Mutating a minibinder against a mycobacterial DUF3060 protein

The binder covered a row of neighboring loops and an adjoining strand on its target, a DUF3060 domain-containing protein from Mycobacteriaceae. This surface combined glycines, valines and a phenylalanine with polar and charged side chains. All structures and outcomes described here came from computation, and none from an experiment.

Target sequence: MPPGSTFSVSGTHKQVAVYCDECSVNVSGVSNTVEILGNCDTLTVSGVENAVTVDTAVKIGVSGFDNRVTYHSGEPDVSKSGNNNTVQQG

Starting binder, 78 residues: SNYGMFFDKDETEEDKEEALRTFLTALKNVDPKNKEIVRQLGEIFEEVKKEFEKSGISFEGDPLYKKFMALYEKIMSN

Here is the predicted structure of the unmutated complex.
């Protein structure tokens, strides 16, 4: 896919793995588990209790409730709002 | 729309019950004086409810739905 593709994940209890080459990923819904392989441009997570991992990202935005985002390397520009959300390197 | 590798599954009644328990827990853990954060939770709740309805799963008559709405309305009316 060309750089800049957008993927969206929503629903409840979905398990998703995507390959990302400078893509944008939007995660919403409840208790979804998302693994993003490769180099993401923009990752946006909202909803409740979503768990997202990404190799690298340029920007990470998290809102909603009880979401957990882990990036493996890099220095993303992180914006957090909402309640009890976590963005950490792991 | 979803891309990549995932198991494409239909929503179930069990998924509904777990989502409702998740929303109740989230609502009980927020500061009820922070009406903006409570309102945000309510908006997410309505979006999720609509997704279940598109899958043919109704919240009507569900005891956990009634508990969530009762608590939400109590917080927002104060």
């Amino acid at each position: 896919m060309p750089p800049g593709s957008t993927f969206s994940v929503s629903g409840t209890h979905k398990q998703v793995a995507v390959y990302c080459d400078e893509c944008s990923v939007n995660v919403s819904g409840v208790s979804n588990t998302v693994e993003i392989l490769g180099n993401c441009d923009t990752l946006t997570v909202s909803g409740v209790e979503n768990a997202v991992t990404v190799d690298t990202a340029v920007k990470i935005g998290v809102s909603g409730f009880d979401n957990r985002v882990t990036y493996h390397s890099g220095e993303p520009d992180v914006s957090k709002s909402g309640n009890n959300n976590t963005v950490q390197q792991g | 729309s979803n891309y990549g590798m995932f198991f494409d599954k239909d929503e179930t009644e069990e998924d509904k019950e777990e989502a409702l328990r998740t929303f109740l827990t989230a609502l009980k853990n927020v500061d009820p004086k922070n009406k903006e954060i409570v309102r945000q939770l309510g908006e997410i709740f309505e979006e999720v409810k609509k997704e279940f309805e598109k899958s043919g799963i109704s919240f009507e008559g569900d005891p956990l739905y009634k508990k969530f709405m009762a608590l939400y309305e109590k917080i927002m009316s104060n």

At the start, binder M5 and F7 made backbone hydrogen bonds with target A17 and Q15, and the binder loop that followed met target T12 and H13. The binder's first helix lay against target H13, V30, V48 and E49, while its second ran from target F65 to S10.

The first candidate, F23M+E51H, ranked worse than the starting design. In the first helix, methionine kept the phenylalanine's contact with target V30 but lost target V48. In the second, histidine rested against target S10 and G11 without the glutamate's hydrogen bonds. Binder M5 also lost its backbone bond, so several losses could have contributed.

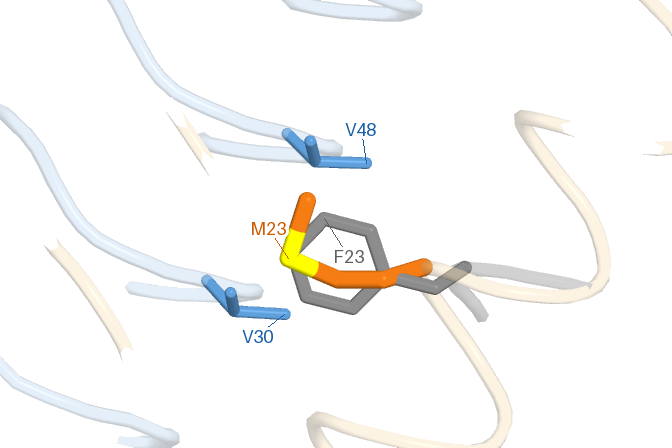
F23M beside target V30 and V48, with the old side chain in gray, the new one in orange and target residues in blue. Here and below, any dashes link polar atoms that lie close in one sampled model; a bond that most other predictions lack is treated as absent in the text.

M5F+E11P was computed to be unfavorable. The binder strand kept its backbone bond to target A17, but proline in the loop gave up the hydrogen bond and packing with target T12. Nearby binder K9 also let go of target T12 and H13, suggesting that proline's restricted backbone disturbed the loop.

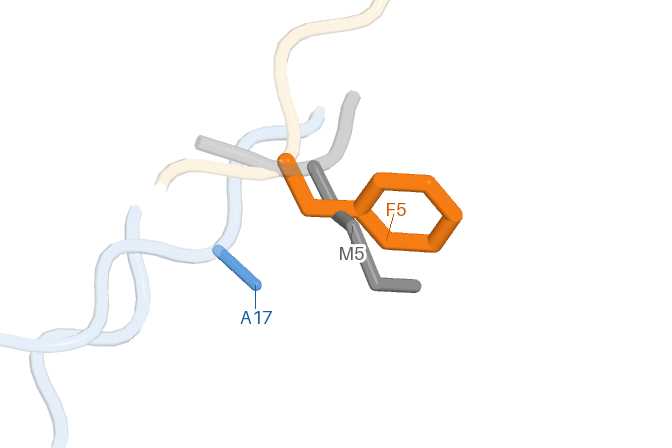
M5F beside target A17.

I44V+E51I, both in the second helix, ranked far worse. The smaller valine still lay against target G47 and F65. Isoleucine touched target G11, but its hydrocarbon side chain could not replace the hydrogen bonds to S10 and G11. That loss was a plausible cause, although neither mutation was tested alone.

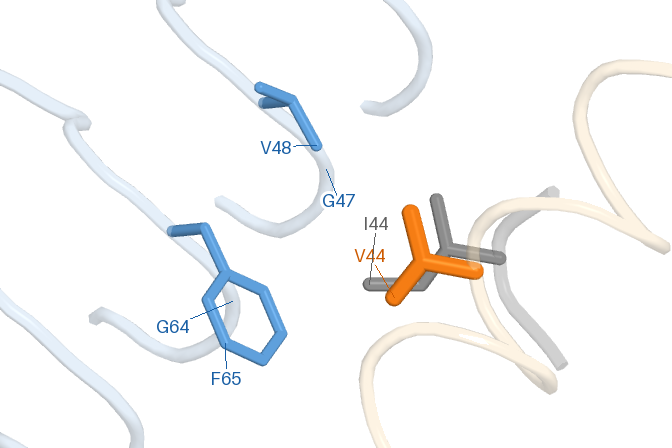
I44V among target G47, V48, G64 and F65.

Q40E was predicted to diminish binding sharply. This second-helix glutamine had packed against target F65, and with glutamate the binder could not be placed reliably. Since the two side chains are similar in shape, the likely problem was a negative charge beside a hydrophobic ring.

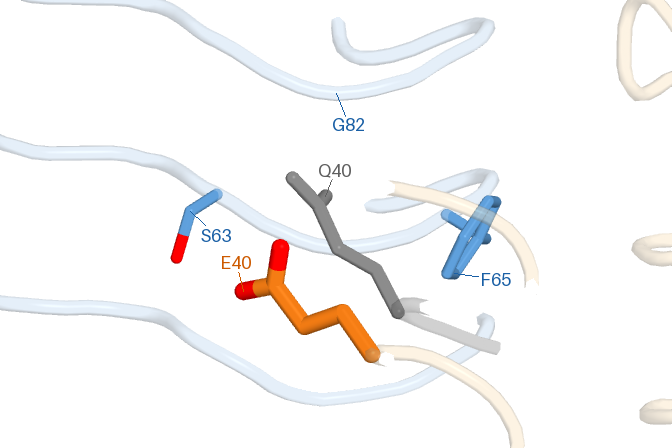
Q40E near target S63, F65 and G82.

With N2W+Y3W, the design ranked far worse. Near the binder's amino terminus, N2 had made no lasting contact and Y3 had only grazed target A17 and V18. No dependable arrangement emerged for the variant, and those sparse original contacts did not explain the large drop.

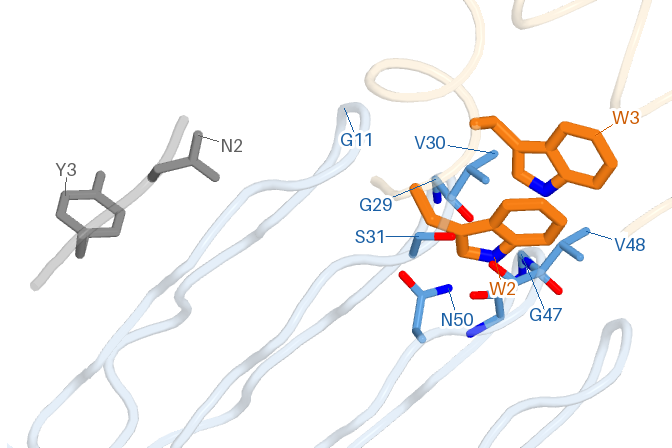
N2W+Y3W laid onto the earlier design's pose, near target residues including G11, V30 and V48.

M5F+E11Y was computed to be strongly unfavorable. Binder M5 had paired with target A17 and binder E11 had hydrogen-bonded to the backbone of target T12, but the new complex was too uncertain to read. Both candidates containing M5F had also replaced E11, so the two effects could not be separated.

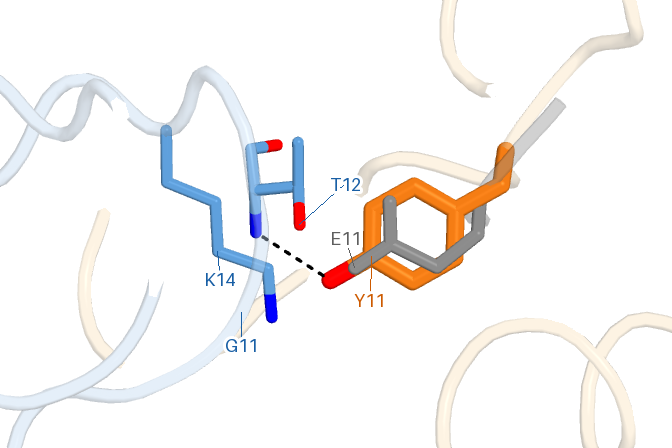
E11Y near target G11, T12 and K14.

Y3K left the ranking essentially unchanged and was not kept. Where tyrosine had brushed target A17 and V18, lysine formed a backbone hydrogen bond with target Y19. Such a bond does not use the side chain, and here it brought no evident advantage.

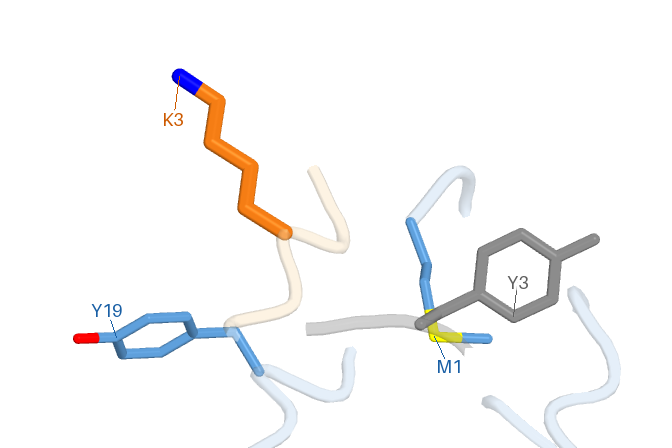
Y3K near target M1 and Y19, with the old binder laid onto the new pose.

E11Q+I37W ranked far worse. Glutamine preserved the loop's hydrogen bond to target T12 and added contact with G11. In the second helix, tryptophan retained target F65 and G82 and reached N83. The contacts offered no clear explanation, and showed that touching more of the target need not help.

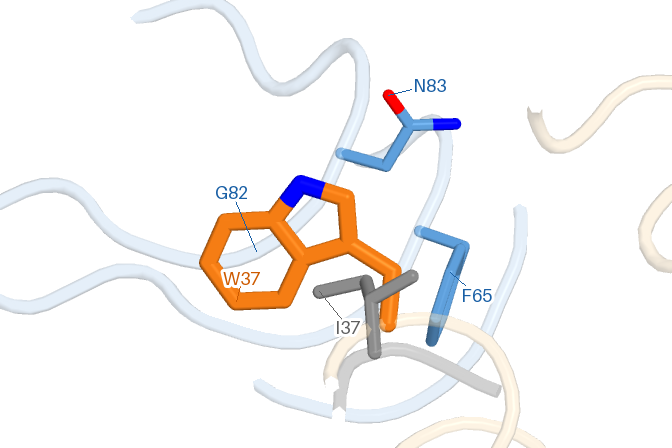
I37W against target F65, G82 and N83.

On its own, E51W was predicted to diminish binding greatly. Tryptophan traded the hydrogen bonds to target S10 and G11 for packing against G11. The binder shifted, its M5 losing the bond to target A17 and its K9 losing target T12 and H13. All three replacements of E51 had removed the same hydrogen bonds, suggesting that these helped position the starting design.

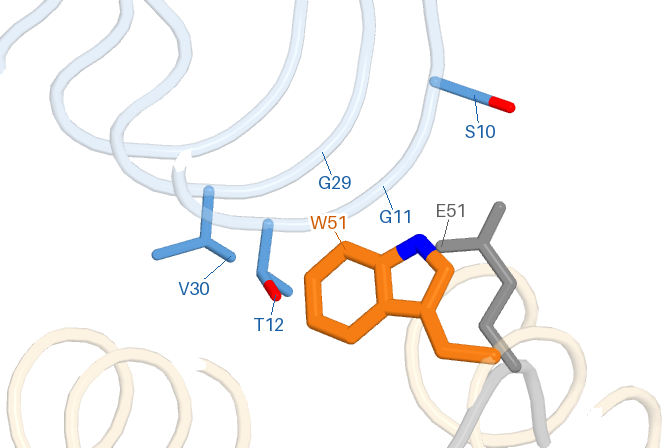
E51W near target S10, G11, T12, G29 and V30.

F6G ranked better and replaced the starting design as the best design so far. The phenylalanine, just after the binder strand, had packed against target V16, whereas glycine only skimmed Q15, V16 and A17. Binder K9 also lost its contacts with target T12 and H13. These changes did not explain the gain, though glycine's flexibility may have relieved strain in the loop.

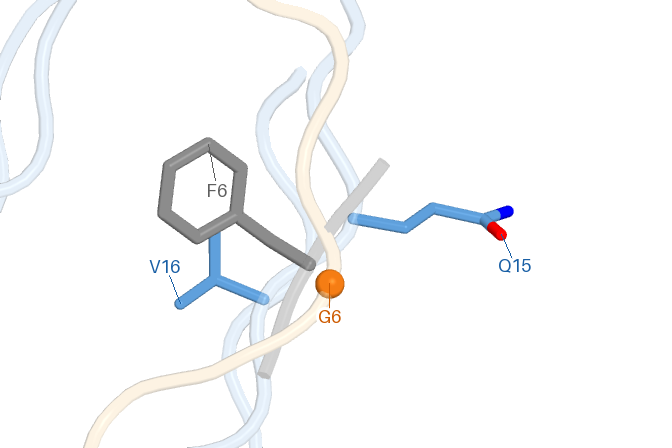
F6G beside target Q15 and V16.

Added to F6G, E18D+A26V was computed to be favorable, and both first-helix mutations were carried forward. The shorter aspartate stayed against target H13 but lost a hydrogen bond to it. Alanine had scarcely reached target D66, while valine packed against F65. Better covering of that ring was a reasonable explanation, but the gain belonged to the pair.

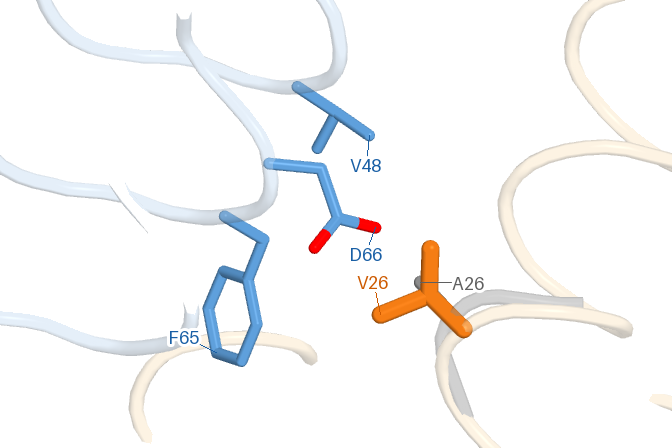
A26V near target V48, F65 and D66.

M5W+D15T ranked about level with the best design so far and was set aside. Tryptophan packed against target A17 in place of the backbone bond. Threonine, in the first helix, stayed on target T12 but lost the aspartate's hydrogen bond to H13. The new packing, and a new backbone bond from binder K9 to target K14, may have offset the losses.

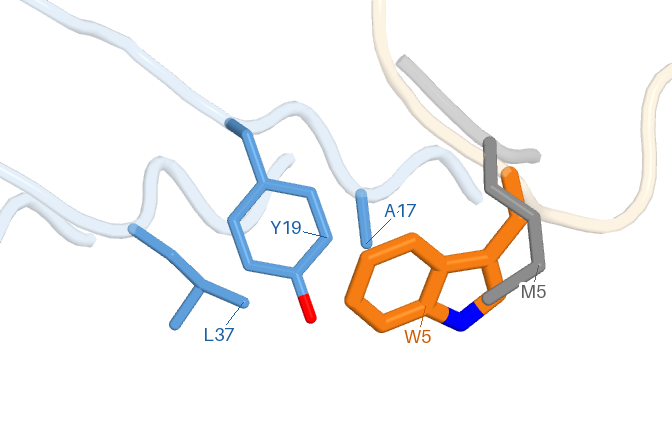
M5W near target A17, Y19 and L37.

A large loss of binding was predicted for V30L+I44R. Binder V30, in the loop between the helices, and binder I44 had both touched target F65, with I44 also covering target G47. The variant had no trustworthy placement. Burying a charged arginine there would probably be costly, although the larger leucine could also have contributed.

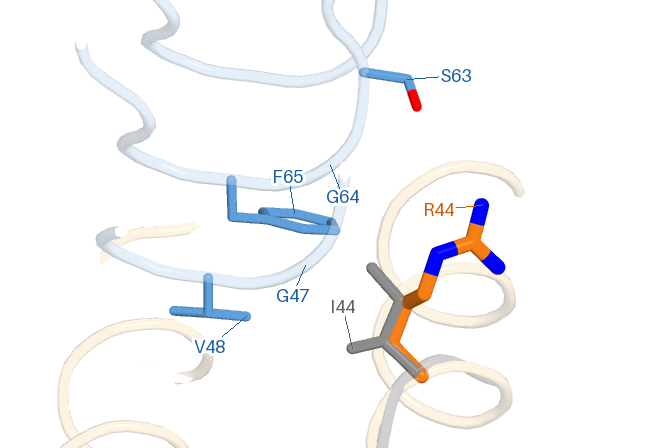
I44R laid onto the earlier design's pose, among target G47, V48, S63, G64 and F65.

D18L+I37N ranked far worse, and its position on the target was uncertain. It put a hydrophobic residue where aspartate had met target H13, and a polar one where isoleucine had covered target F65, G82 and N83. Either reversal of character could have been responsible.

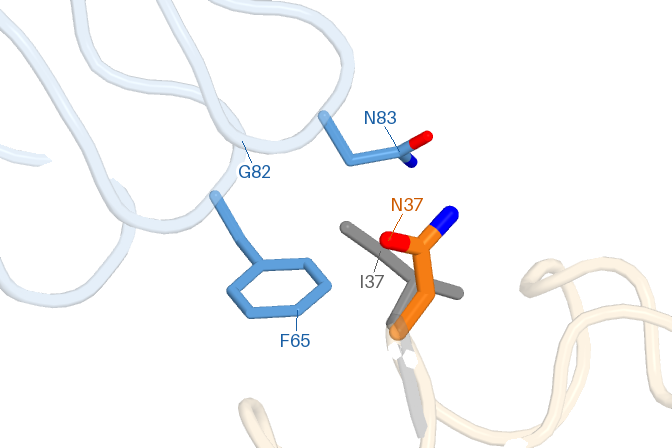
I37N laid onto the earlier design's pose, beside target F65, G82 and N83.

S1F+V48A came out as strongly unfavorable in the computation. The binder's first residue lost its backbone hydrogen bond to target D21, and binder Y3 lost one that it had by then formed with target Y19. In the second helix, alanine hardly reached target V30, where valine had packed. A looser terminus and a gap under the helix were both plausible causes.

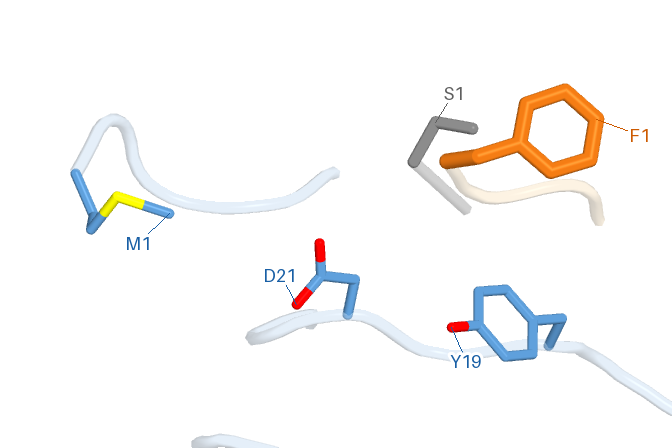
S1F near target M1, Y19 and D21.

N29R+I37L was predicted to boost binding and became the best design so far. At the end of the first helix, asparagine had lacked a steady partner, whereas the longer, positive arginine formed a salt bridge with target D66 and a hydrogen bond to N83. Leucine kept the isoleucine's contacts with target F65, G82 and N83. The new polar bonds offered an explanation, though this pair did not isolate them.

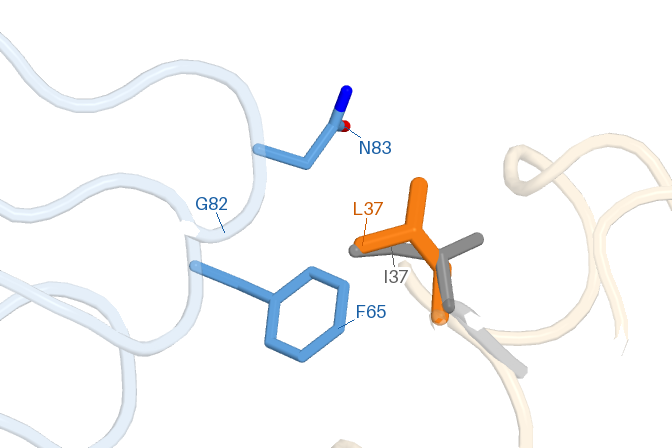
I37L against target F65, G82 and N83.

R29V, made from that design, ranked far worse. Valine is short and uncharged, unable to bond with target D66 and N83 as arginine had, and no convincing complex was predicted. This single mutation supported an important role for the arginine in this design.

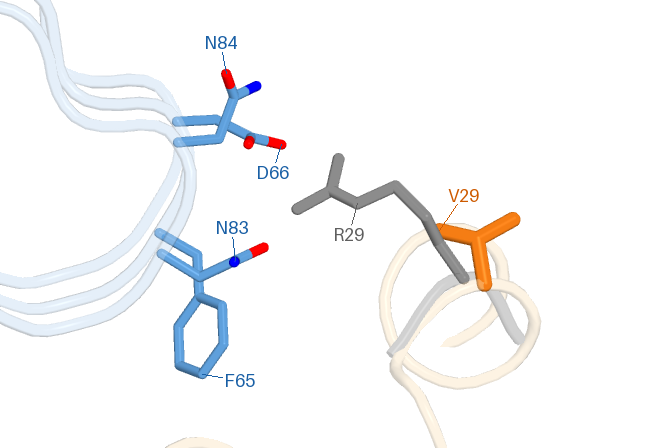
R29V laid onto the earlier design's pose, near target F65, D66, N83 and N84.

F23W was computed to be highly unfavorable. Despite its size, tryptophan touched target V30 and lost target V48, just as methionine had earlier. Phenylalanine's shape therefore seemed suited to spanning both valines, with hydrophobicity alone being insufficient.

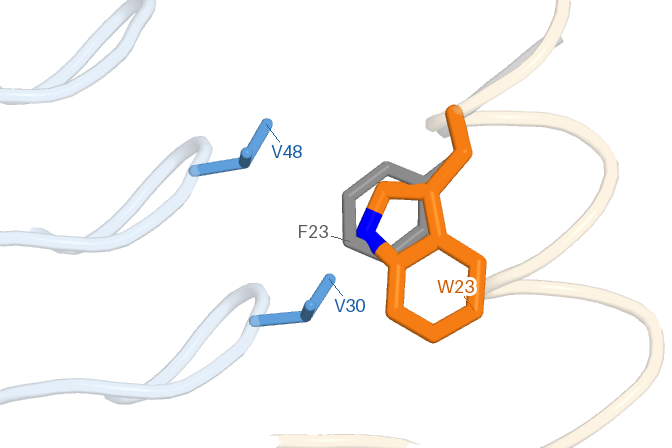
F23W beside target V30 and V48.

Y3I+A19Q ranked far worse. Isoleucine packed against target Y19, where tyrosine had lightly touched A17 and V18. In the first helix, glutamine kept the alanine's contact with target V30 and added a hydrogen bond to T12. Meanwhile binder E11 lost its bond to target T12, binder D15 its packing there, and binder R29 its bond to target N83. The larger glutamine may have displaced its neighbors.

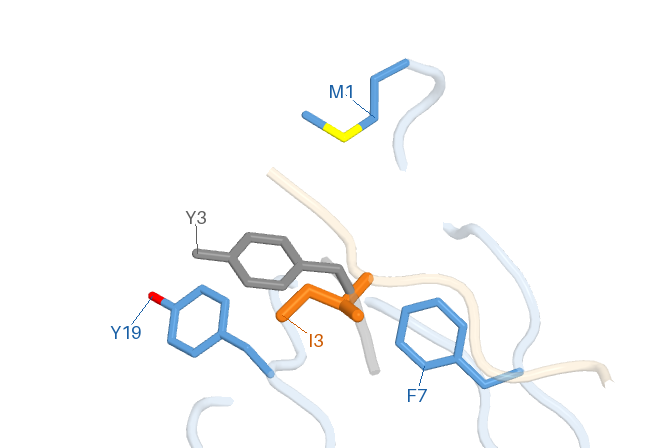
Y3I near target M1, F7 and Y19.

The best design overall carried F6G+E18D+A26V+N29R+I37L. It ranked far better than the starting design, and its interface was predicted with confidence.

Final binder: SNYGMGFDKDETEEDKEDALRTFLTVLKRVDPKNKELVRQLGEIFEEVKKEFEKSGISFEGDPLYKKFMALYEKIMSN

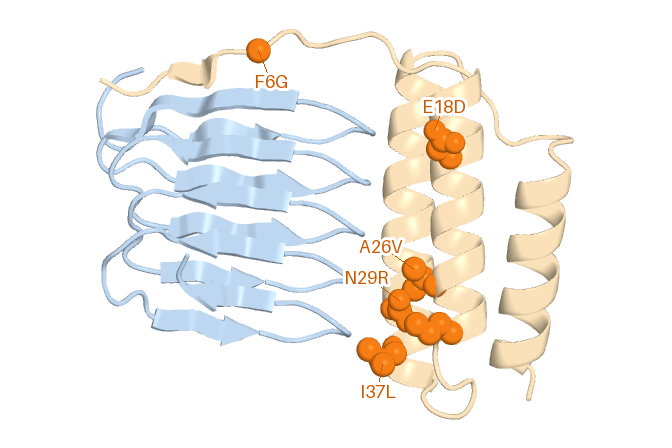
The final complex, with the target in pale blue, the binder in pale orange and side chains that differ from the start as orange spheres.

For this target, the predictions favored an uncharged, mostly aliphatic surround for target F65, supplied by binder V26, V30, L37, Q40, L41 and I44. Beside it, they favored arginine at binder position 29, reaching target D66 and N83. Target V30 was covered by the binder's small A19 together with T22, F23 and V48, and the phenylalanine also spanned to target V48.

At the other end, the favored design paired the backbone of binder M5 with target A17 and had glycine at position 6. Polar binder residues D8, K9, E11, D15 and D18 met the target loop from T12 to K14, and binder F52 rested on T12. Glutamate remained the preferred residue at binder position 51, although its original hydrogen bonds were not among the final contacts.

Single mutations argued against negative charge at binder position 40, tryptophan at 23 or 51, and valine at 29. With less certainty, paired mutations argued against arginine at 44, asparagine or tryptophan at 37, enlarging binder A19, shrinking binder V48 and replacing binder E11.